# Interface replacements in an antibody Fv designed against a RelE/StbE toxin

The target was a type II toxin-antitoxin system mRNA interferase toxin of the RelE/StbE family, from a Spirochaetota bacterium.

Target sequence: MYTLIYDNDALKVLKRMDKQDRRLIIDSLDKLILSYTPALEMELSKTGKLKKLKGQWAGFYRLHFRSFLIIYKKYKDKLVILIVRIGNRKDVYR

Starting Fv, numbered sequentially along each chain: VH: QVQLVQSGAEVKKPGSSVKVSCKASGYNFSSSEINWVRQAPGQGLEWMGEINLVLDETYYNEKFKAKATITADKSTSTAYMELSSLRSEDTAVYYCARPRSYVSDEPPYWGQGTTVTVSS VL: DIQMTQSPSSLSASVGDRVTITCRASQDIKKFLNWYQQKPGKAPKLLIYYGNKLESGVPSRFSGSGSGTDFTFTISSLQPEDIATYFCQQDKTDADTFGGGTKVEIK

Computed backbone of the complex, before any changes:
């Protein structure tokens, strides 16, 4: 079972976000971590929501969730959140 | 299964302090927020502040910034609010609350309230 | 530091009446407006979130509408168990803000 770690740069971005956006991201990642398995990775990749990155980002993952983009790395029993971005600012609370 | 259980009622003298606790269970406290809301007798609800346990940030209503100190202990899943230099106008019911979760479609959860009475 | 102006401060209506309560925000809060019900001695109970979404288990006679700065809460047919004080709350900004409340009574 994985635990979440937020890199300092990701924390800085979250602090500058609107409260509801950061709440949604944090809540979504908290839920994701509870069910994070190889089967979930495969399912998310199959639906285009998850991609293993290449080149200088090898070993990193890009997750597309609602209108958010998350870049993370797996390290032992941890998911390390490195980048958090807002992609599409359409109503994510529907 | 989600619960917020607050410490019991307090009767305090003017000039003293009080620390109200809010014990959380049934969810991941360390990745959440706790809000504090007061309600003076016969009055409306006033937001006092919140603590975000992911960011380790505390946000205060300016009205209460010199009165209240909000903290938490992740190891015991407990949030605290300390009120200093108590005066009679600090007599109120104090609530802790967890915000609604849109992802899991869970309602907000409120503690039962802690009555603080400040009298000579 | 958003001010929420809620009206009326109290009202009296008969069972079966349509009840309408309004809130106005001092700034654009999009749809980040919630409606709470509070009965004496109890913690507030969320009825409506995100402007118009009904919380699970809340009777359909309760509804909300509006966006931006002007919001409306409606009880389509007032029931005896609806005697309570109702509050709006914005949660768009870091400093949540409640309206002053509306005490609803039966004639």
């Amino acid at each position: 079972m994985y635990t979440l770690i937020y890199d300092n740069d990701a924390l800085k971005v979250l602090k500058r976000m609107d409260k509801q956006d950061r709440r949604l991201i944090i809540d979504s990642l908290d839920k994701l971590i509870l069910s994070y398995t190889p089967a979930l990775e495969m399912e998310l990749s199959k639906t285009g929501k998850l991609k293993k990155l290449k080149g200088q980002w090898a070993g990193f993952y890009r997750l597309h969730f609602r209108s958010f983009l998350i870049i993370y790395k797996k390290y032992k029993d941890k998911l390390v959140i490195l980048i958090v971005r807002i992609g599409n600012r359409k109503d994510v609370y529907r | 299964q989600v619960q917020l259980v607050q410490s019991g009622a307090e009767v305090k003298k003017p000039g003293s302090s009080v620390k109200v606790s809010c014990k959380a269970s049934g969810y991941n406290f360390s990745s959440s927020e706790i809000n504090w809301v007061r309600q003076a007798p016969g009055q409306g609800l006033e937001w006092m502040g919140e603590i975000n346990l992911v960011l380790d940030e505390t946000y205060y209503n300016e009205k209460f910034k010199a009165k209240a100190t909000i903290t938490a202990d992740k190891s015991t899943s407990t949030a605290y609010m300390e009120l200093s230099s108590l005066r009679s106008e600090d007599t109120a019911v104090y609530y802790c609350a967890r915000p609604r979760s849109y992802v899991s479609d869970e309602p907000p959860y409120w503690g039962q309230g802690t009555t603080v009475t400040v009298s000579s | 530091d958003i001010q929420m102006t809620q009206s009326p401060s109290s009202l009296s209506a008969s069972v079966g009446d349509r009840v309408t309560i309004t809130c106005r925000a001092s700034q654009d809060i999009k749809k980040f407006l919630n409606w709470y019900q509070q009965k004496p001695g109890k913690a507030p109970k969320l009825l409506i979130y995100y402007g118009n979404k009904l919380e699970s288990g809340v009777p359909s006679r309760f509804s909300g509408s509006g966006s931006g700065t002007d919001f409306t809460f409606t009880i389509s047919s007032l029931q005896p168990e609806d005697i309570a004080t109702y509050f709006c709350q914005q949660d768009k900004t870091d400093a949540d803000t409640f309206g002053g409340g509306t005490k609803v009574e039966i004639k």

All structures and binding effects were predicted by computation, and none was measured experimentally.

## CDR-H2 and CDR-L3

In round 1, the heavy E57W + light T93D variant was predicted to bind far worse than the starting design, which remained the reference. Heavy E57 had formed a salt bridge with target K15, and the backbone of light T93 had hydrogen-bonded to target K19. The variant could not be placed reliably on the target. Losing the acidic partner of K15 was a plausible cause, but the two replacements were not separated.

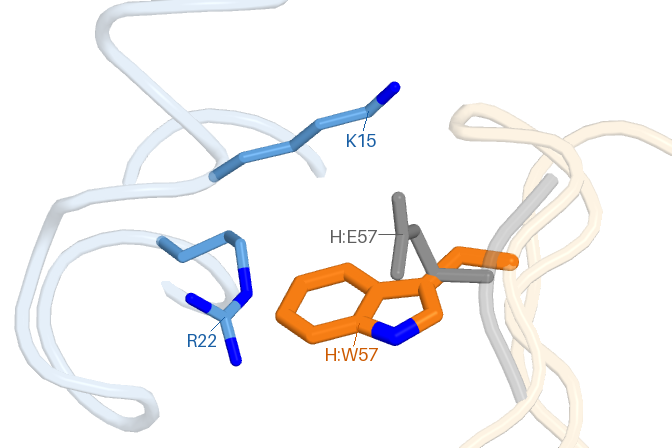
Heavy E57W near target K15 and R22, with the old side chain in gray, the new one in orange and target residues in blue. Here and below, any dashes link polar atoms that lie close in one sampled model; the text follows the consensus of the predictions, so the two can differ.

## CDR-H3

In round 2, predicted affinity fell with heavy V103I. Valine had rested against target D27, S28 and K31, and isoleucine kept these contacts while also reaching target L24 and R66. The extra contacts brought no benefit, suggesting that the site suited a more compact side chain.

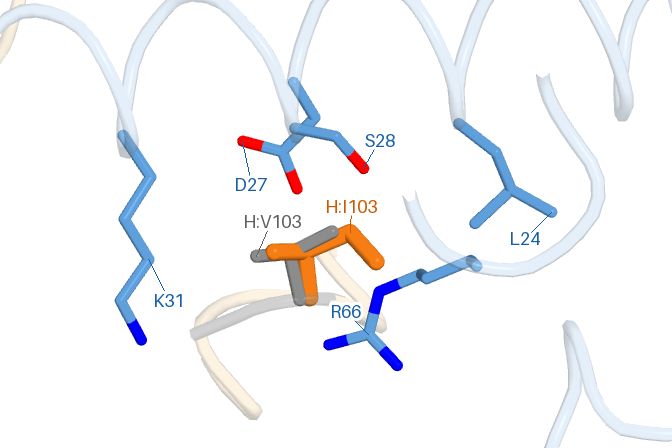
Heavy V103I with target L24, D27, S28, K31 and R66.

Round 3 introduced heavy S101G + V103T, and modelled binding was impaired. Heavy position 101 only grazed target D27 before and after. Threonine lay against target L24 and exchanged valine's packing for hydrogen bonds to target D27 and K31. Burying a hydroxyl or loosening the loop with glycine might have outweighed those bonds.

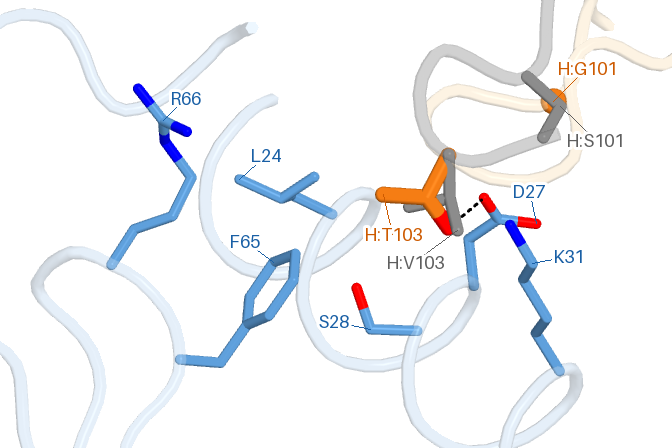
Heavy S101G + V103T with target L24, D27, S28, K31, F65 and R66.

In round 4, heavy Y102I + V103F strongly disfavored predicted binding. Heavy Y102 had leaned on target Y93, and heavy V103 on the helix bearing target D27. No dependable complex emerged, so crowding by the bulky phenylalanine remained a conjecture.

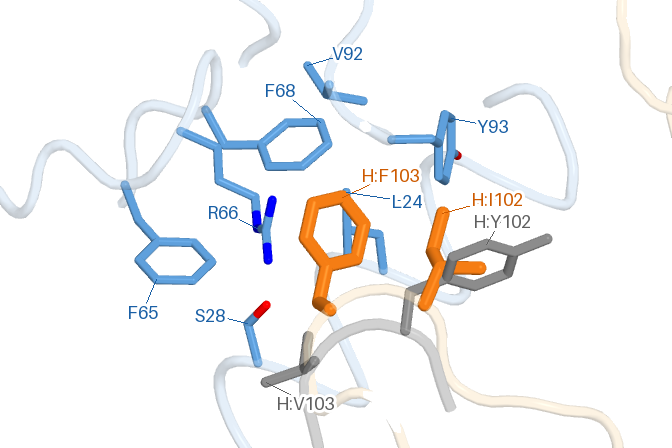
Heavy Y102I + V103F laid onto the reference pose, near target L24, S28, F65, R66 and Y93.

In round 5, the heavy R100E variant was expected to bind far worse. The arginine had only brushed target R23, and the variant's placement was uncertain, so contacts did not explain the loss. The charge reversal may have disturbed the loop itself.

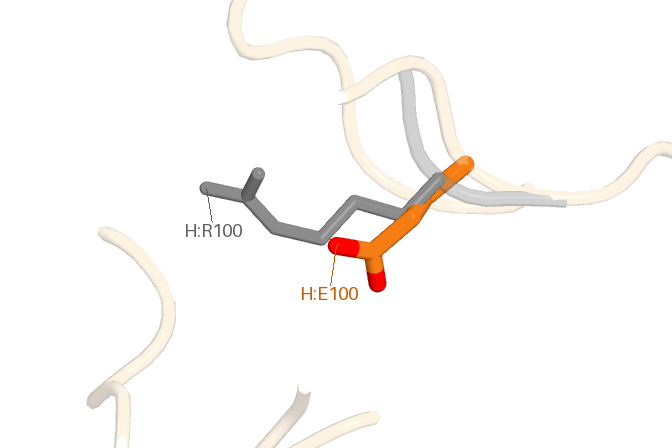
Heavy R100E, with no target residue close enough to be drawn.

## The loops surrounding CDR-H3

In round 6, predicted affinity rose with heavy S31R. A hydrogen bond from serine to target D30 became a salt bridge, and this charge pairing probably accounted for the gain. Elsewhere, heavy E50 gained a salt bridge with target R22, and heavy Y59 moved its hydrogen bond from that arginine to the backbone of target K15. The variant became the reference.

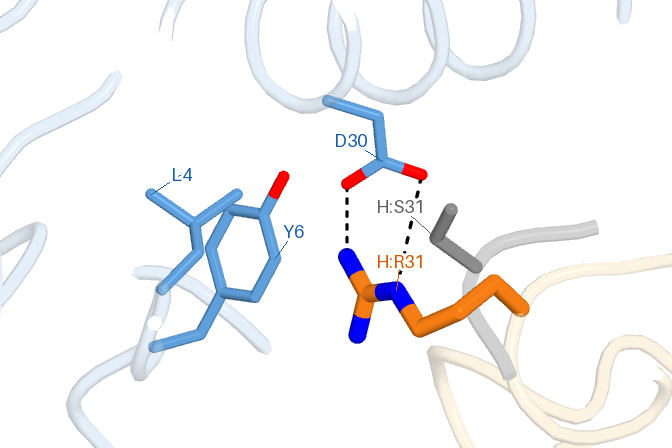
Heavy S31R with target L4, Y6 and D30.

Round 7 introduced heavy L55I, with no net effect on computed binding. Leucine had contacted target L14, K15 and I26, whereas isoleucine contacted target L11, L14 and K15. This largely hydrophobic patch appeared to accept either isomer, and leucine was retained.

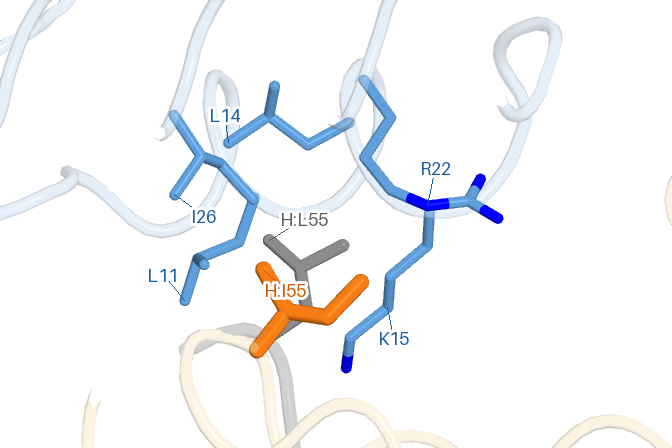
Heavy L55I with target L11, L14, K15, R22 and I26.

In round 8, light K53L disfavored predicted binding. Neither lysine nor leucine made lasting contact with the target, leaving the decline without a direct explanation.

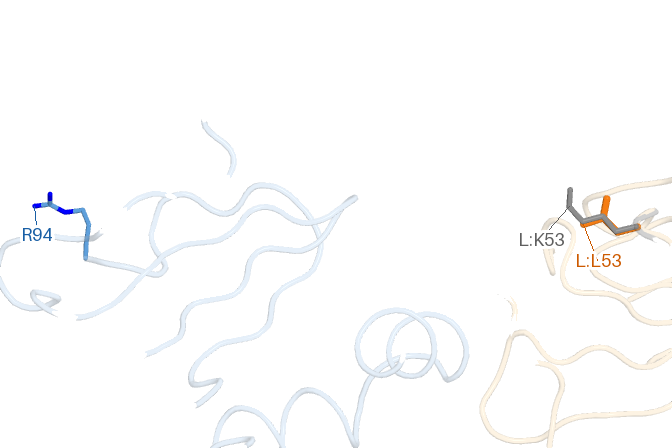
Light K53L with target R94.

In round 9, the heavy R31S + light D96Y variant was predicted to bind far worse. The replacements removed the charges behind the salt bridges to target D30 and K19, respectively, and no reliable binding mode was found. Reverting heavy R31 undid the earlier gain, and the size of the drop suggested an added cost from light D96Y.

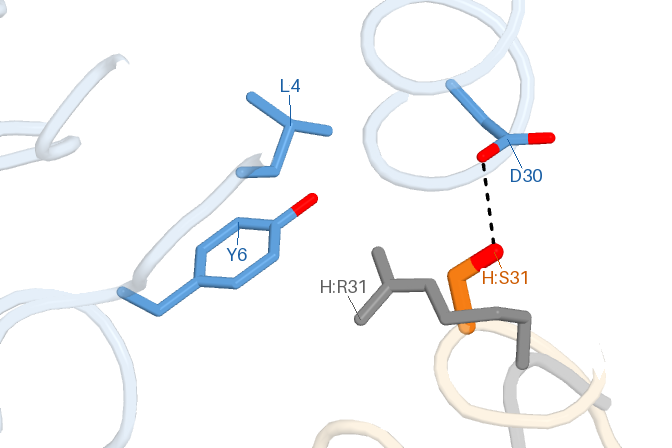
Heavy R31S with target L4, Y6 and D30.

In round 10, modelled affinity fell sharply with heavy Y59Q. Tyrosine had lain against target R22 while hydrogen-bonding to the backbone of target K15. Glutamine lost that bond and scarcely reached R22, presumably because it lacked tyrosine's length and flat aromatic face.

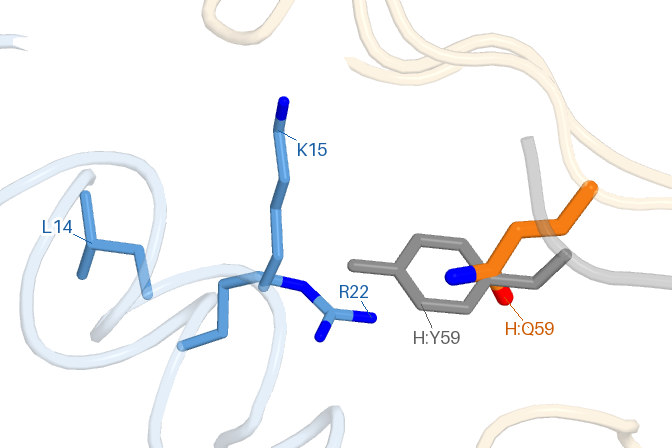
Heavy Y59Q with target L14, K15 and R22.

Round 11 introduced light Y50N + D91K, and predicted binding was severely impaired. Light Y50 had contacted target Y93 and hydrogen-bonded to target D91, while light D91 had hydrogen-bonded to target Q20. The variant gave no trustworthy complex. Repulsion between the new lysine and nearby target K19 and R23 was one possible cause, and loss of the aromatic ring another.

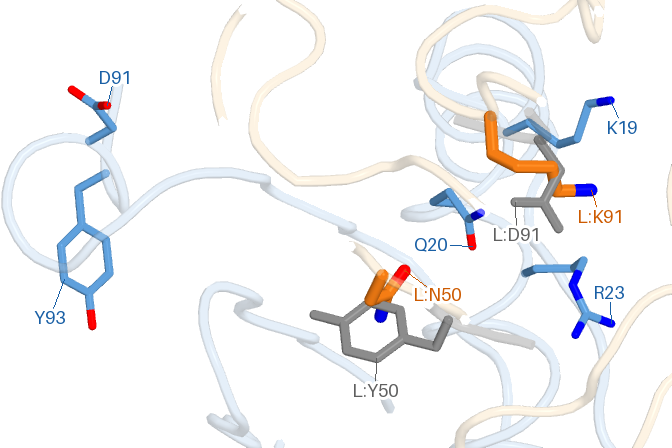
Light Y50N + D91K with target K19, Q20, R23, D91 and Y93.

In round 12, heavy E50D + E57D disfavored computed binding. Both side chains kept their charge but were shortened by one methylene, and their respective salt bridges to target R22 and K15 disappeared. Negative charge was apparently insufficient without the reach to deliver it.

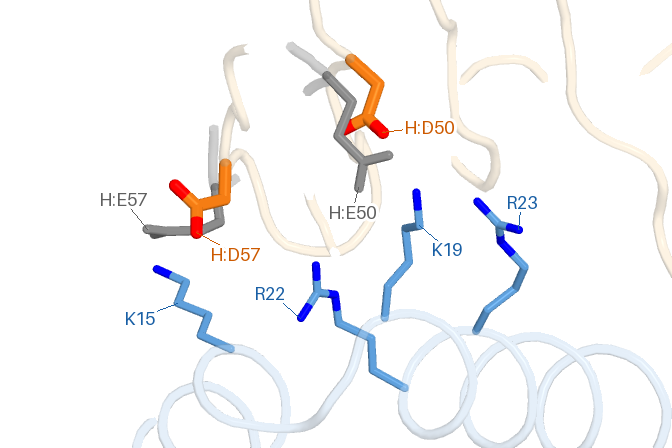
Heavy E50D + E57D with target K15, K19, R22 and R23.

## CDR-H3 together with its neighbors

In round 13, the heavy S104Y + light F32Y variant was predicted to bind better. Heavy S104 had made no persistent contact, whereas the tyrosine settled against target K31. Light Y32 preserved the ring's contacts with target Q20 and Y93, reached target D18, and added hydrogen bonds to target D21 and R89, as its new hydroxyl allowed. Light K30 also gained a salt bridge with target D18, and heavy E50 switched from target R22 back to K19. Either replacement could have produced the gain, and both entered the reference.

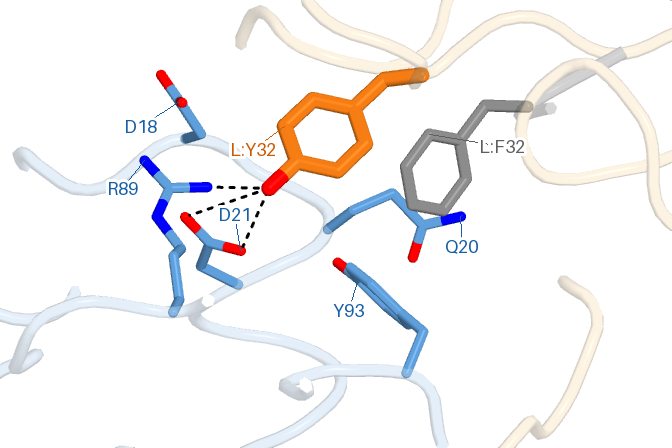
Light F32Y with target D18, Q20, D21, R89 and Y93.

In round 14, predicted affinity stayed level with heavy L55I + Y102G. Isoleucine again shifted contact from target I26 toward L11. Glycine gave up the tyrosine's packing and hydrogen bond with target Y93, while heavy S101 and Y104 gained contacts with target D27, perhaps in compensation. The ring at heavy position 102 thus seemed dispensable, although the reference was left unchanged.

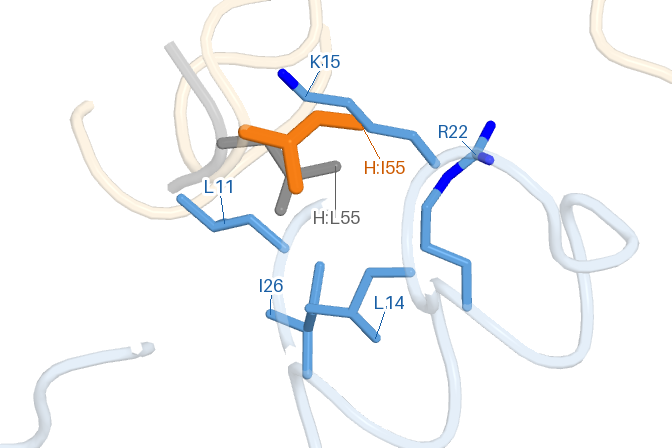
Heavy L55I with target L11, L14, K15, R22 and I26.

Round 15 introduced heavy E50D + light D96Y, and a large impairment of modelled binding followed. Heavy D50 kept the salt bridge to target K19. Light Y96 traded its predecessor's bridge to that lysine for packing and a hydrogen bond to target R23, and light D91 lost its bridge to R23. Together with round 9, this pointed to a need for the charge of light D96, although that replacement was never tested alone.

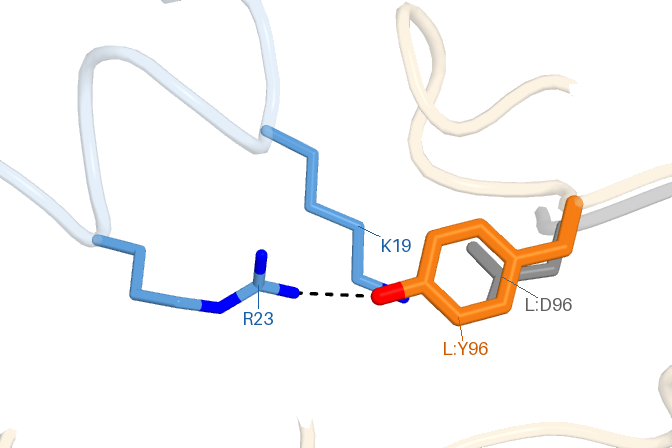
Light D96Y with target K19 and R23.

In round 16, heavy Y102G + V103P favored predicted binding. Proline sat against target L24, D27 and S28, and its backbone hydrogen-bonded to target K31. Glycine made no stable contact, heavy S101 again bonded to target D27, and light Y32 and Y50 lost contact with target Y93. A flexible glycine beside a rigid proline may have fitted the loop to the helix. Round 14 hinted that glycine was not sufficient, but proline was not tested without it. Both were carried forward.

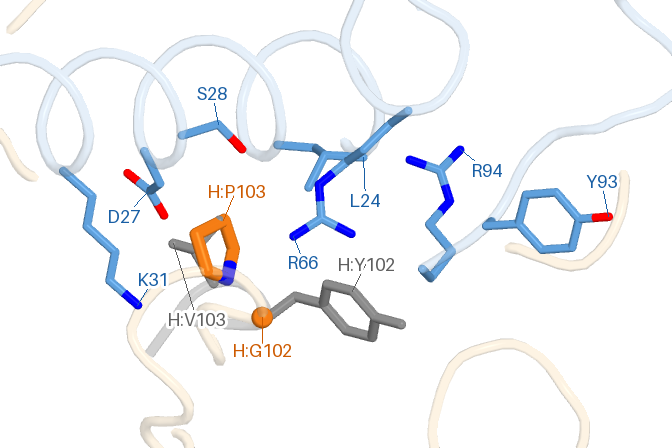
Heavy Y102G + V103P with target L24, D27, S28, K31, R66, Y93 and R94.

## The whole interface

The best design combined heavy S31R + Y102G + V103P + S104Y with light F32Y. It was predicted to bind far better than the starting Fv, and its interface was modelled with confidence.

Final Fv: VH: QVQLVQSGAEVKKPGSSVKVSCKASGYNFSRSEINWVRQAPGQGLEWMGEINLVLDETYYNEKFKAKATITADKSTSTAYMELSSLRSEDTAVYYCARPRSGPYDEPPYWGQGTTVTVSS VL: DIQMTQSPSSLSASVGDRVTITCRASQDIKKYLNWYQQKPGKAPKLLIYYGNKLESGVPSRFSGSGSGTDFTFTISSLQPEDIATYFCQQDKTDADTFGGGTKVEIK

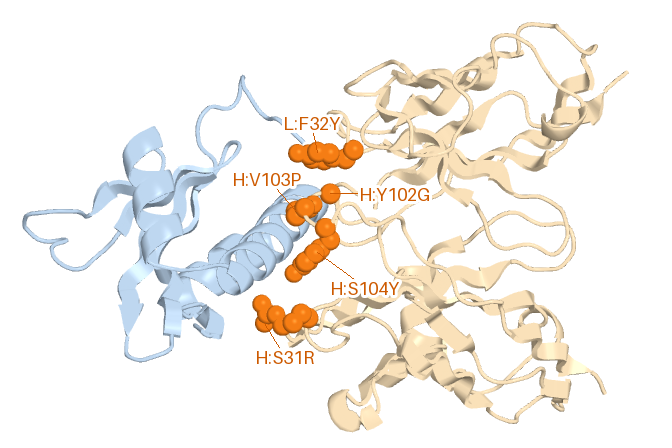
The final complex, with the target in pale blue, the binder in pale orange and side chains that differ from the start as orange spheres.

The predictions favored an acidic surface opposite the target's basic helical residues. Heavy E57 paired with target K15, heavy E50 and light D96 with target K19, light D94 with target R22, and heavy E33 and light D91 with target R23. Acidic target sites took basic partners, with heavy R31 at D30 and light K30 and K92 at D18.

Around these charges, the predictions favored leucine or isoleucine at heavy 55 and a compact nonpolar residue at heavy 103, best as proline preceded by glycine. Tyrosines at heavy 104 and light 32, combining packing with hydrogen bonds, were favored as a pair. Heavy Y59, heavy R100 and light K53 appeared worth keeping even though they were not among the final contacts.

The predictions weighed against variants that shortened, removed or reversed the interface acids, or that placed a larger or polar side chain at heavy 103. Additional contacts alone were an unreliable guide to better predicted binding.